Interviewer: The target is an ABM domain-containing protein from Leifsonia shinshuensis: MSVIVVMKVPVDVDVFMRTLTERADEYERMQALAQAAGGRSHRYATGDGSGFLIDEWTSVDAFKGFFRRDDVVAFMASVGVDTDAERLILIGDAIDSPDRYDLNPAPATARLATTAAPGGASTAP

The starting binder is a nanobody: QVQLQESGGGLVQPGGSLRLSCAASGSTVSKSYIGWYRQPPGKQREWVATITKKGRTLYADSVKGRFAISRDNAKNTVYLQMNDLKPEDTAVYYCNAYGGGQLSWGQGTQVTVSS

In silico complex, binder last:
């Protein structure tokens, strides 16, 4: 049974947004490490001087174990996250619903050959 | 604007030690996250060690127990003590700092571990 995690942290939004482009290869490495540790989906949001992760993980323990790793904490700090600040973490069991959809599931570049209907398949970038 | 200057690199035999320095100007190291990274020949830059604003130290698994990061606020400098050096530690070592809304990198210092 998978879980949905929302984590909110203080972040320097300008630094964070620049690193998404300038240090994309490091984010891709983090993606690979997260997938190997049980990450099933991942996206960011920003607002009010905070960064948000909206993730799906195989378990709560997988999520917690990944975000305790020294290399993960150091990466977060290097992209503008205040890793010494208190975080807000919300966790719920993943459920399906008849009104679930995703209007724009594909990333900007055409990576592997296929995209499925919203919620139907996962591809790595 | 924060400027960083690494020093202390050089040639050392396996099992030897070096201390790298990252001297900062334009900001204080006690209010910054300071990281050490390295770029081995022909490879991508990789994280080595970090000291946080509150002084928490973090290390890559490959260097735990051999490297120690520390901070001297009076000299506005962060150090990386590298002990029991191995050939795979050969790289250009960089420091970076996040503080004051900016991420800054130093110029790098070469460390070569060779018999």
């Amino acid at each position: 049974m998978s879980v949905i995690v929302v984590m909110k942290v203080p972040v320097d939004v300008d630094v964070f947004m620049r690193t998404l482009t300038e240090r994309a290869d490091e984010y891709e490495r983090m993606q690979a490490l997260a997938q190997a540790a049980g990450g099933r989906s991942h996206r960011y949001a920003t607002g009010d001087g905070s960064g948000f992760l909206i993730d799906e993980w195989t378990s709560v323990d997988a999520f917690k174990g990944f975000f305790r790793r020294d290399d993960v904490v150091a990466f977060m700090a290097s992209v503008g996250v205040d890793t010494d600040a208190e975080r807000l973490i919300l966790i719920g069991d993943a459920i399906d619903s008849p009104d679930r959809y995703d209007l724009n599931p594909a990333p900007a570049t055409a990576r592997l050959a296929t995209t499925a209907a919203p919620g139907g398949a996962s591809t790595a970038p | 604007q924060v400027q960083l200057q690494e020093s202390g690199g050089g040639l050392v035999q396996p099992g030897g030690s070096l201390r790298l320095s990252c001297a900062a100007s334009g900001s204080t190291v006690s209010k910054s996250y300071i990281g050490w990274y390295r770029q081995p020949p022909g490879k991508q830059r990789e994280w080595v060690a970090t000291i946080t604003k509150k002084g928490r130290t973090l290390y890559a698994d490959s260097v735990k127990g051999r490297f120690a990061i520390s901070r001297d606020n009076a000299k506005n400098t962060v150090y990386l003590q590298m002990n029991d050096l191995k050939p795979e530690d050969t790289a250009v070592y960089y420091c970076n700092a996040y503080g004051g809304g900016q991420l800054s990198w130093g110029q790098g210092t070469q460390v070569t571990v060779s018999s």

Where do they meet?

Designer: On a mostly helical surface. I number each chain sequentially, without an antibody scheme. The binder's W47, L58 and Y33 rest along target D70, D71, V73, A74 and A77, while CDR2 reaches the target loop residue D84. CDR3 meets target D12, V15, R23 and G80. All the structures and effects I describe are computed predictions, assessed at the interface, rather than measurements.

Interviewer: What does L58Q do in CDR2?

Designer: It is predicted to destabilize the complex strongly. The leucine lies against target D70, V73 and A74, and with glutamine the binder cannot be placed reliably. A polar amide probably suits this largely nonpolar patch poorly.

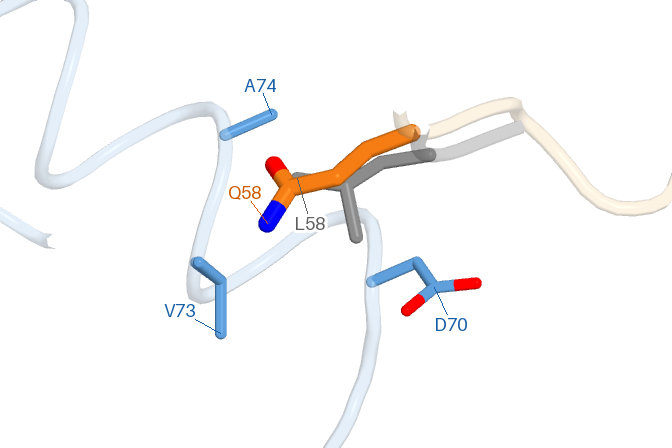
L58Q near target D70, V73 and A74, with the old side chain gray, the new one orange and target residues blue. Only one of the repeated predictions is pictured each time, with dashes for its possible hydrogen bonds; the text counts only contacts that most of the models share.

Interviewer: And L58I?

Designer: That swap is also predicted to destabilize the complex strongly, again leaving no dependable pose. Isoleucine is hydrophobic too but branches closer to the backbone, so shape seems to matter against target V73 and A74. L58 stays.

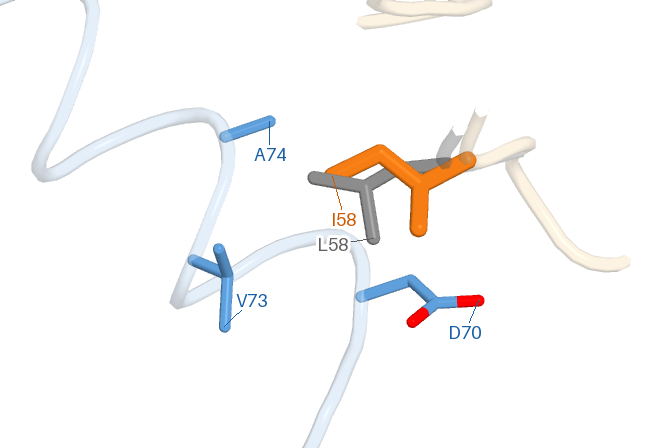
L58I beside target D70, V73 and A74.

Interviewer: What about Y33N, R56D, N96D and Y98S together?

Designer: This mutant is predicted to destabilize the complex greatly. Beforehand, Y33 rests on target A77, Y98 covers target D12, V15 and G80, R56 grazes target V73, and N96 has no lasting partner. Afterwards the pose is uncertain. Removing aromatic rings or adding acids near target aspartates could hurt, but I can't separate the swaps.

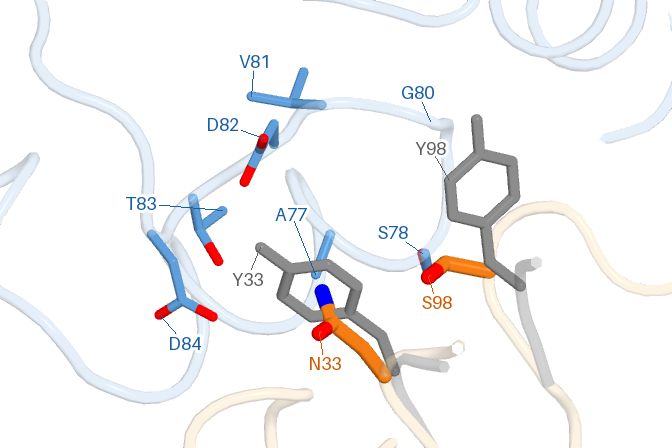
Y98S and Y33N, with the mutant laid onto the earlier pose, near target A77, S78, G80 and D84.

Interviewer: How does T52S fare in CDR2?

Designer: It is predicted to destabilize the complex. Both residues hydrogen-bond to target D84, so that contact doesn't explain the difference. Threonine's methyl group may supply useful bulk.

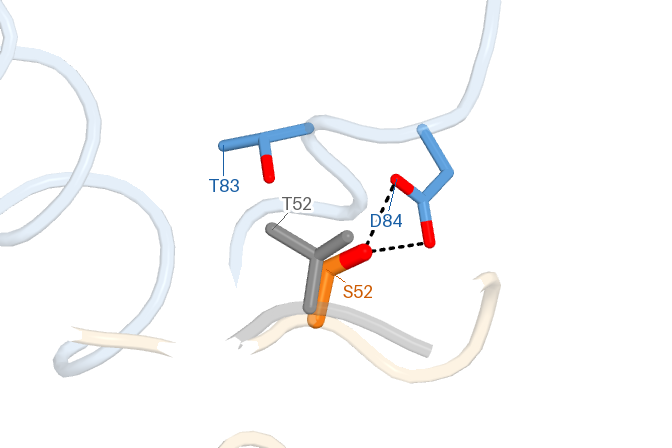
T52S beside target T83 and D84.

Interviewer: And the mutant with Y33Q, K53R, K54H and G101H?

Designer: The prediction is a large destabilization. In the starting design, Y33 lies on target A77, the backbones of K53 and K54 hydrogen-bond to target D84, and G101 brushes target D12 and V15. The mutant has no trustworthy placement, so the cause is unresolved. The starting sequence remains the working design.

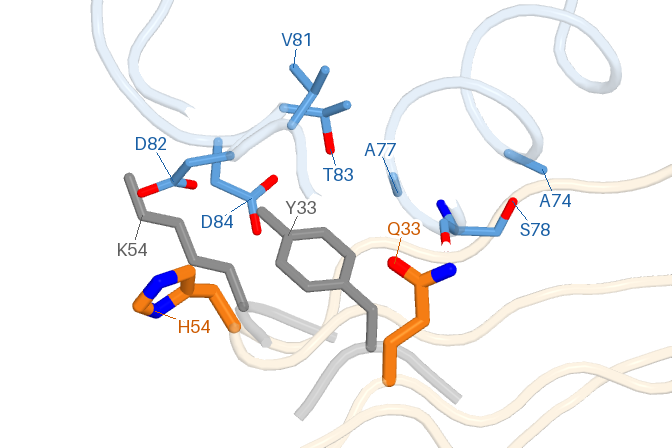
Y33Q and K54H near target A74, A77, T83 and D84.

Interviewer: What happens with Y98N in CDR3?

Designer: It is predicted to stabilize the complex, and it enters the working design. Tyrosine hydrogen-bonds to target D12 and leans on target V15 and G80. Asparagine keeps the V15 contact and instead bonds to the target backbone at A77 and S78. Its short amide may suit the backbone groups exposed near that helix's end. Elsewhere, binder Y37 gains a hydrogen bond to target R23 and the G101 backbone gains one to target D12, while the Y59 backbone releases target D70.

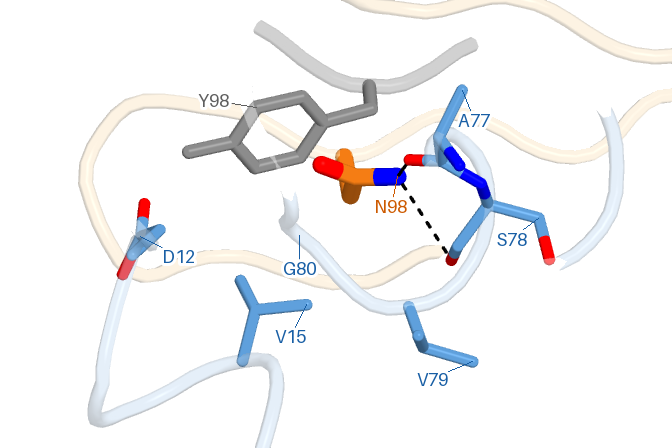
Y98N among target D12, V15, A77, S78 and G80.

Interviewer: What does Y59R do in CDR2?

Designer: It is predicted to destabilize the complex. Tyrosine only skims target D70, whereas arginine bonds to it through the backbone. However, binder Y37 and Q44 lose their hydrogen bonds to target R23 and R29, and K64 loses its salt bridge to target D70. Those losses may outweigh the gains, which include bonds to target T83 and D84.

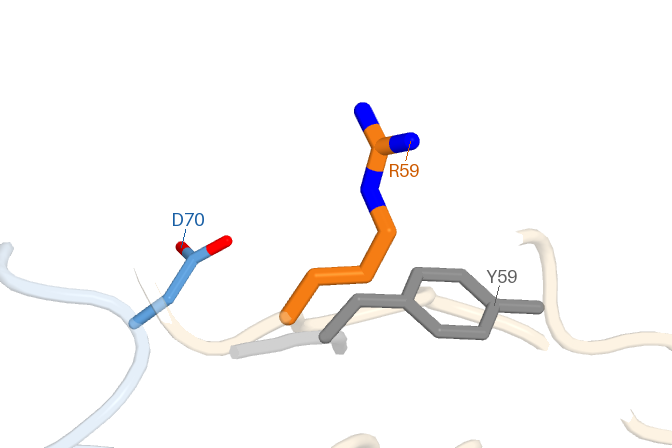
Y59R beside target D70.

Interviewer: How about T50S, K54L, G100R and G101Y?

Designer: Together they are predicted to destabilize the complex sharply. Position 50 still grazes target A74, and L54 keeps lysine's contacts with target D84. In CDR3, neither large replacement finds a steady partner, and the backbone bond from 101 to target D12 disappears. N98 also loses target V15 and S78. The loop may be crowded, though no single swap can be blamed.

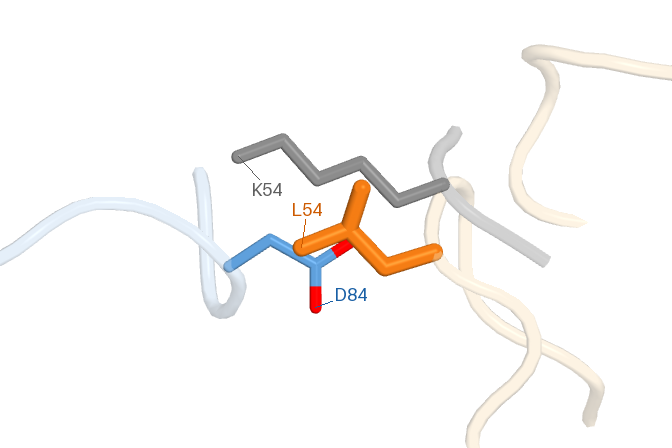
K54L beside target D84.

Interviewer: And L103H in CDR3?

Designer: This mutant is predicted to destabilize the complex strongly. Leucine sits against target V15 and R18, while histidine contacts target S78 and bonds to its backbone. The binder loses its Y37 and Q44 bonds to target R23 and R29, and N98 leaves target V15. The new contact seems to come at the expense of the surrounding fit.

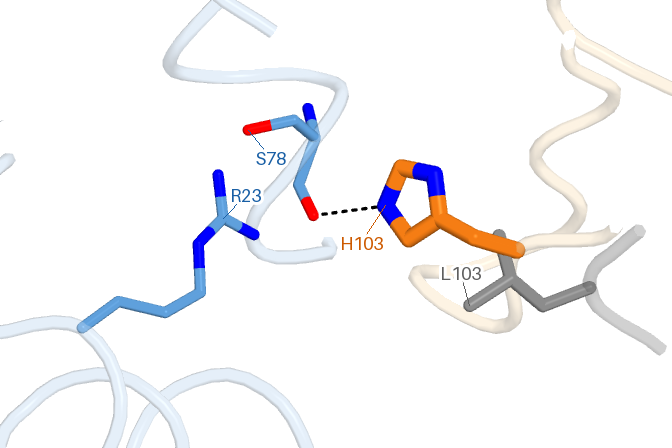
L103H near target R23 and S78, with the old binder laid onto the new pose.

Interviewer: What about L103S?

Designer: It too is predicted to destabilize the complex, though less severely. Serine scarcely reaches target R18 and gives up target V15, and binder Y37 and N98 again lose target R23 and V15, respectively. It is probably too small to fill leucine's space.

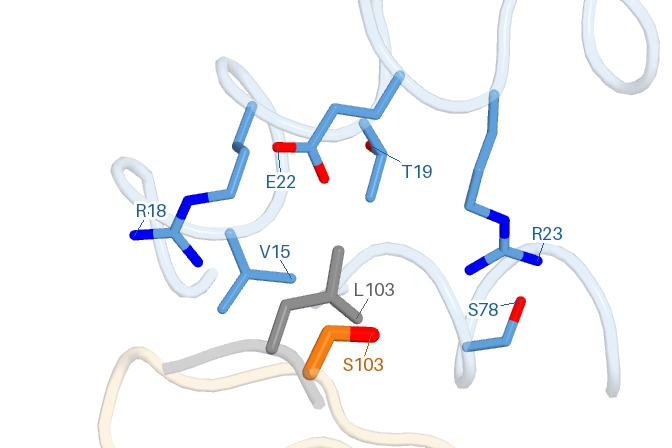
L103S near target V15, R18, T19 and R23.

Interviewer: What comes of Y33F, T50V, Y59K and G99K?

Designer: They are predicted to destabilize the complex greatly. In the working design, Y33 hydrogen-bonds to target D82, T83 and D84. Phenylalanine, lacking the hydroxyl, simply rests on target V73, A77 and T83. V50 still only brushes target A74, and neither lysine finds a lasting partner. The binder shifts, losing bonds to target R23 and R29, but which swap drives that is unclear.

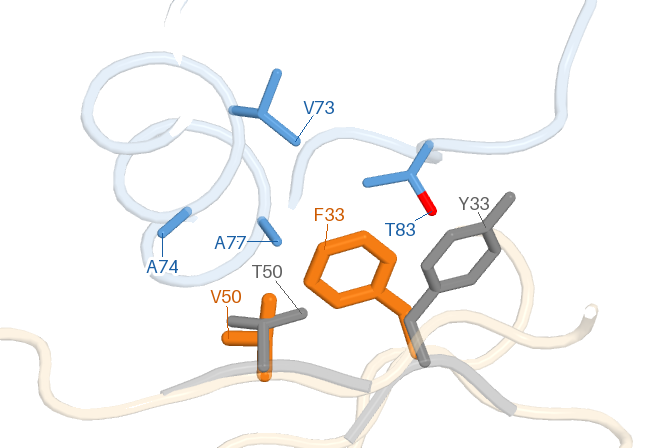
Y33F and T50V near target V73, A74, A77 and T83, with the old binder laid onto the new pose.

Interviewer: How does T52I fare?

Designer: It is predicted to stabilize the complex and joins Y98N in the working design. Threonine's hydrogen bond to target D84 gives way to light contact with target A77, T83 and D84, and binder N96 gains a bond to target R23. Since serine keeps the D84 bond yet does worse, I infer that branched, nonpolar bulk matters more here than a hydroxyl.

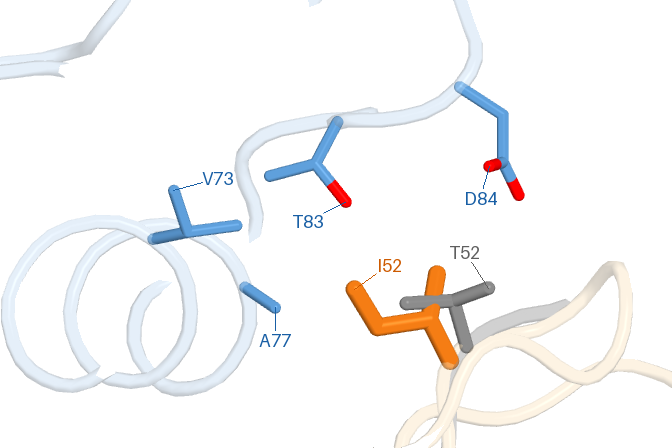
T52I among target V73, A77, T83 and D84.

Interviewer: And Y33V in CDR1?

Designer: Predicted stability is essentially unchanged, so the working design keeps tyrosine. The ring touches target A77 and S78, while valine retains only A77. Bonds from binder N96 to target R23 and from G100 to target D12 also go. A small hydrophobic contact apparently suffices here.

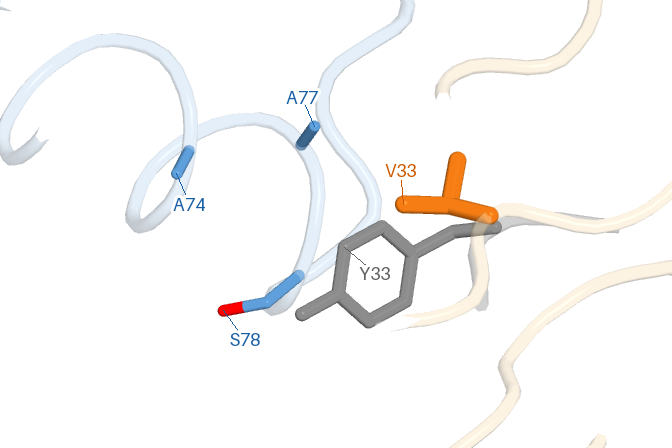
Y33V beside target A74, A77 and S78.

Interviewer: What does N98Y do in this background?

Designer: The reversal is predicted to destabilize the complex strongly. Tyrosine regains its bond to target D12 but gives up the target backbone at A77 and S78, and binder Y37 and N96 both release target R23. That supports asparagine here with either threonine or isoleucine at 52.

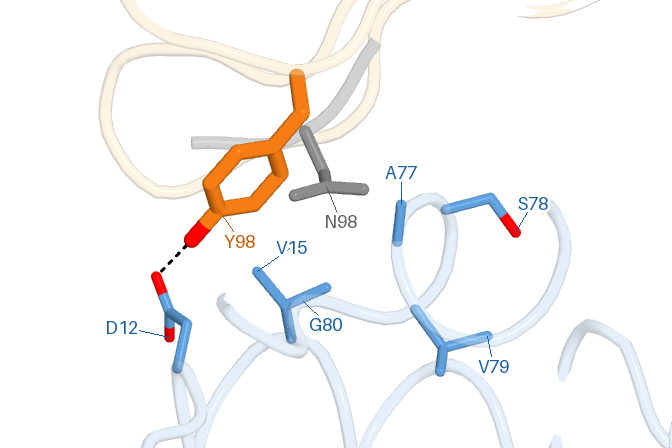
N98Y among target D12, V15, A77 and S78.

Interviewer: What about R56F in CDR2?

Designer: A large destabilization is predicted. In the working design, arginine forms a salt bridge with target D70. Phenylalanine cannot, and the mutant has no reliable pose, which suggests the charge pairing matters.

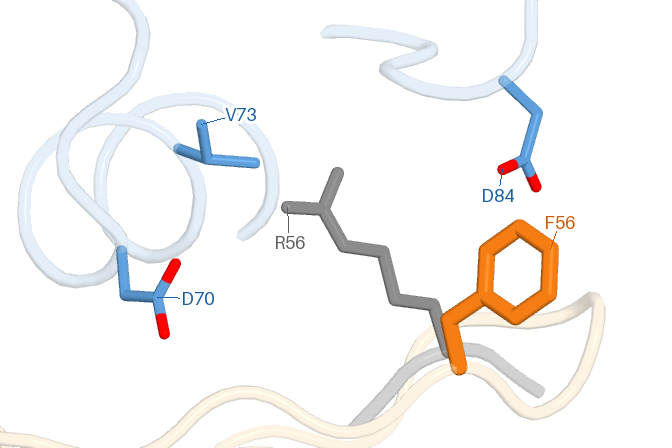
R56F near target D70, V73 and D84.

Interviewer: And Y33V, G100N, Q102W and L103H together?

Designer: This mutant is predicted to stabilize the complex and becomes the working design. V33 keeps target A77, N100 loses glycine's backbone bond to target D12, and W102, like glutamine, only grazes target V15 and R18. Where leucine rests on target T19, H103 lies against target V15, T19 and R23 and hydrogen-bonds to R23. The binder's G101 backbone also gains a bond to target R18. Histidine thus sits differently than in the unfavorable single mutant, perhaps because of the accompanying swaps or I52. No one swap can take the credit.

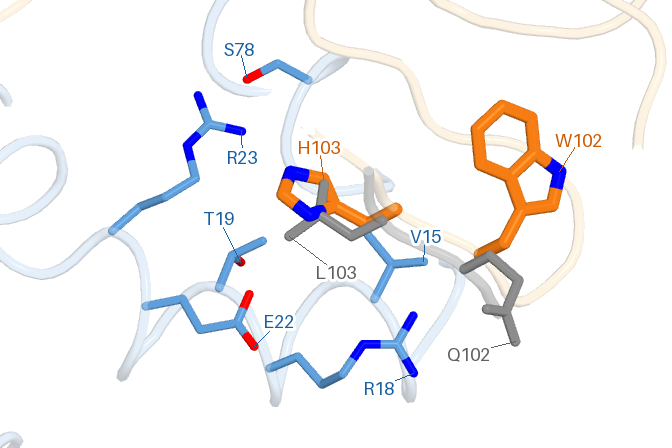
L103H and Q102W near target V15, R18, T19 and R23.

Interviewer: Which design comes out best overall?

Designer: The one carrying Y33V, T52I, Y98N, G100N, Q102W and L103H. It has a confidently modelled interface and is predicted to form a far more stable complex than the starting design.

Its sequence is: QVQLQESGGGLVQPGGSLRLSCAASGSTVSKSVIGWYRQPPGKQREWVATIIKKGRTLYADSVKGRFAISRDNAKNTVYLQMNDLKPEDTAVYYCNANGNGWHSWGQGTQVTVSS

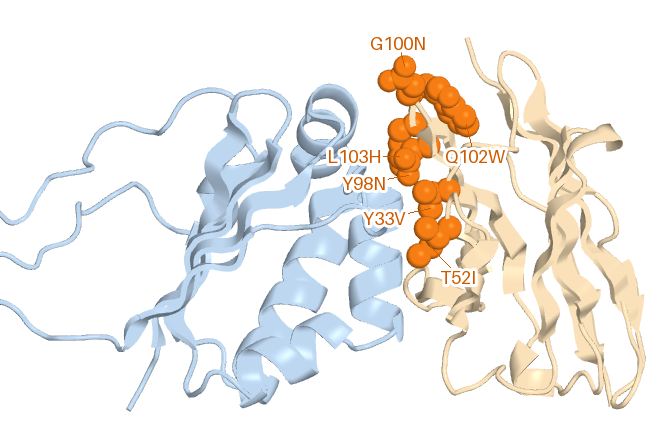
The whole final complex, with the target pale blue, the binder pale orange and side chains that differ from the start as orange spheres.

Interviewer: So what does this target want from a binder?

Designer: The predictions favor well-fitted nonpolar side chains along target V73, A74 and A77: the binder's W47, leucine specifically at 58, isoleucine at 52, and valine or tyrosine at 33. Around them, they favor positive R56 and K64 facing target D70, Y37 and Q44 hydrogen-bonding to target R23 and R29, and the CDR2 backbone meeting target D84.

In CDR3, they favor asparagine at 98 for the target backbone at A77 and S78, and they retain glycine at 101, whose backbone reaches target D12 and R18. Position 103 seems to need enough bulk to cover the target helix around V15 and T19, from leucine or, only in the combination seen here, histidine.

They argue against serine at 52 or 103, tyrosine at 98, phenylalanine at 56, glutamine or isoleucine at 58, and arginine at 59. They also caution against gaining a local hydrogen bond at the cost of the contacts with target R23 and R29.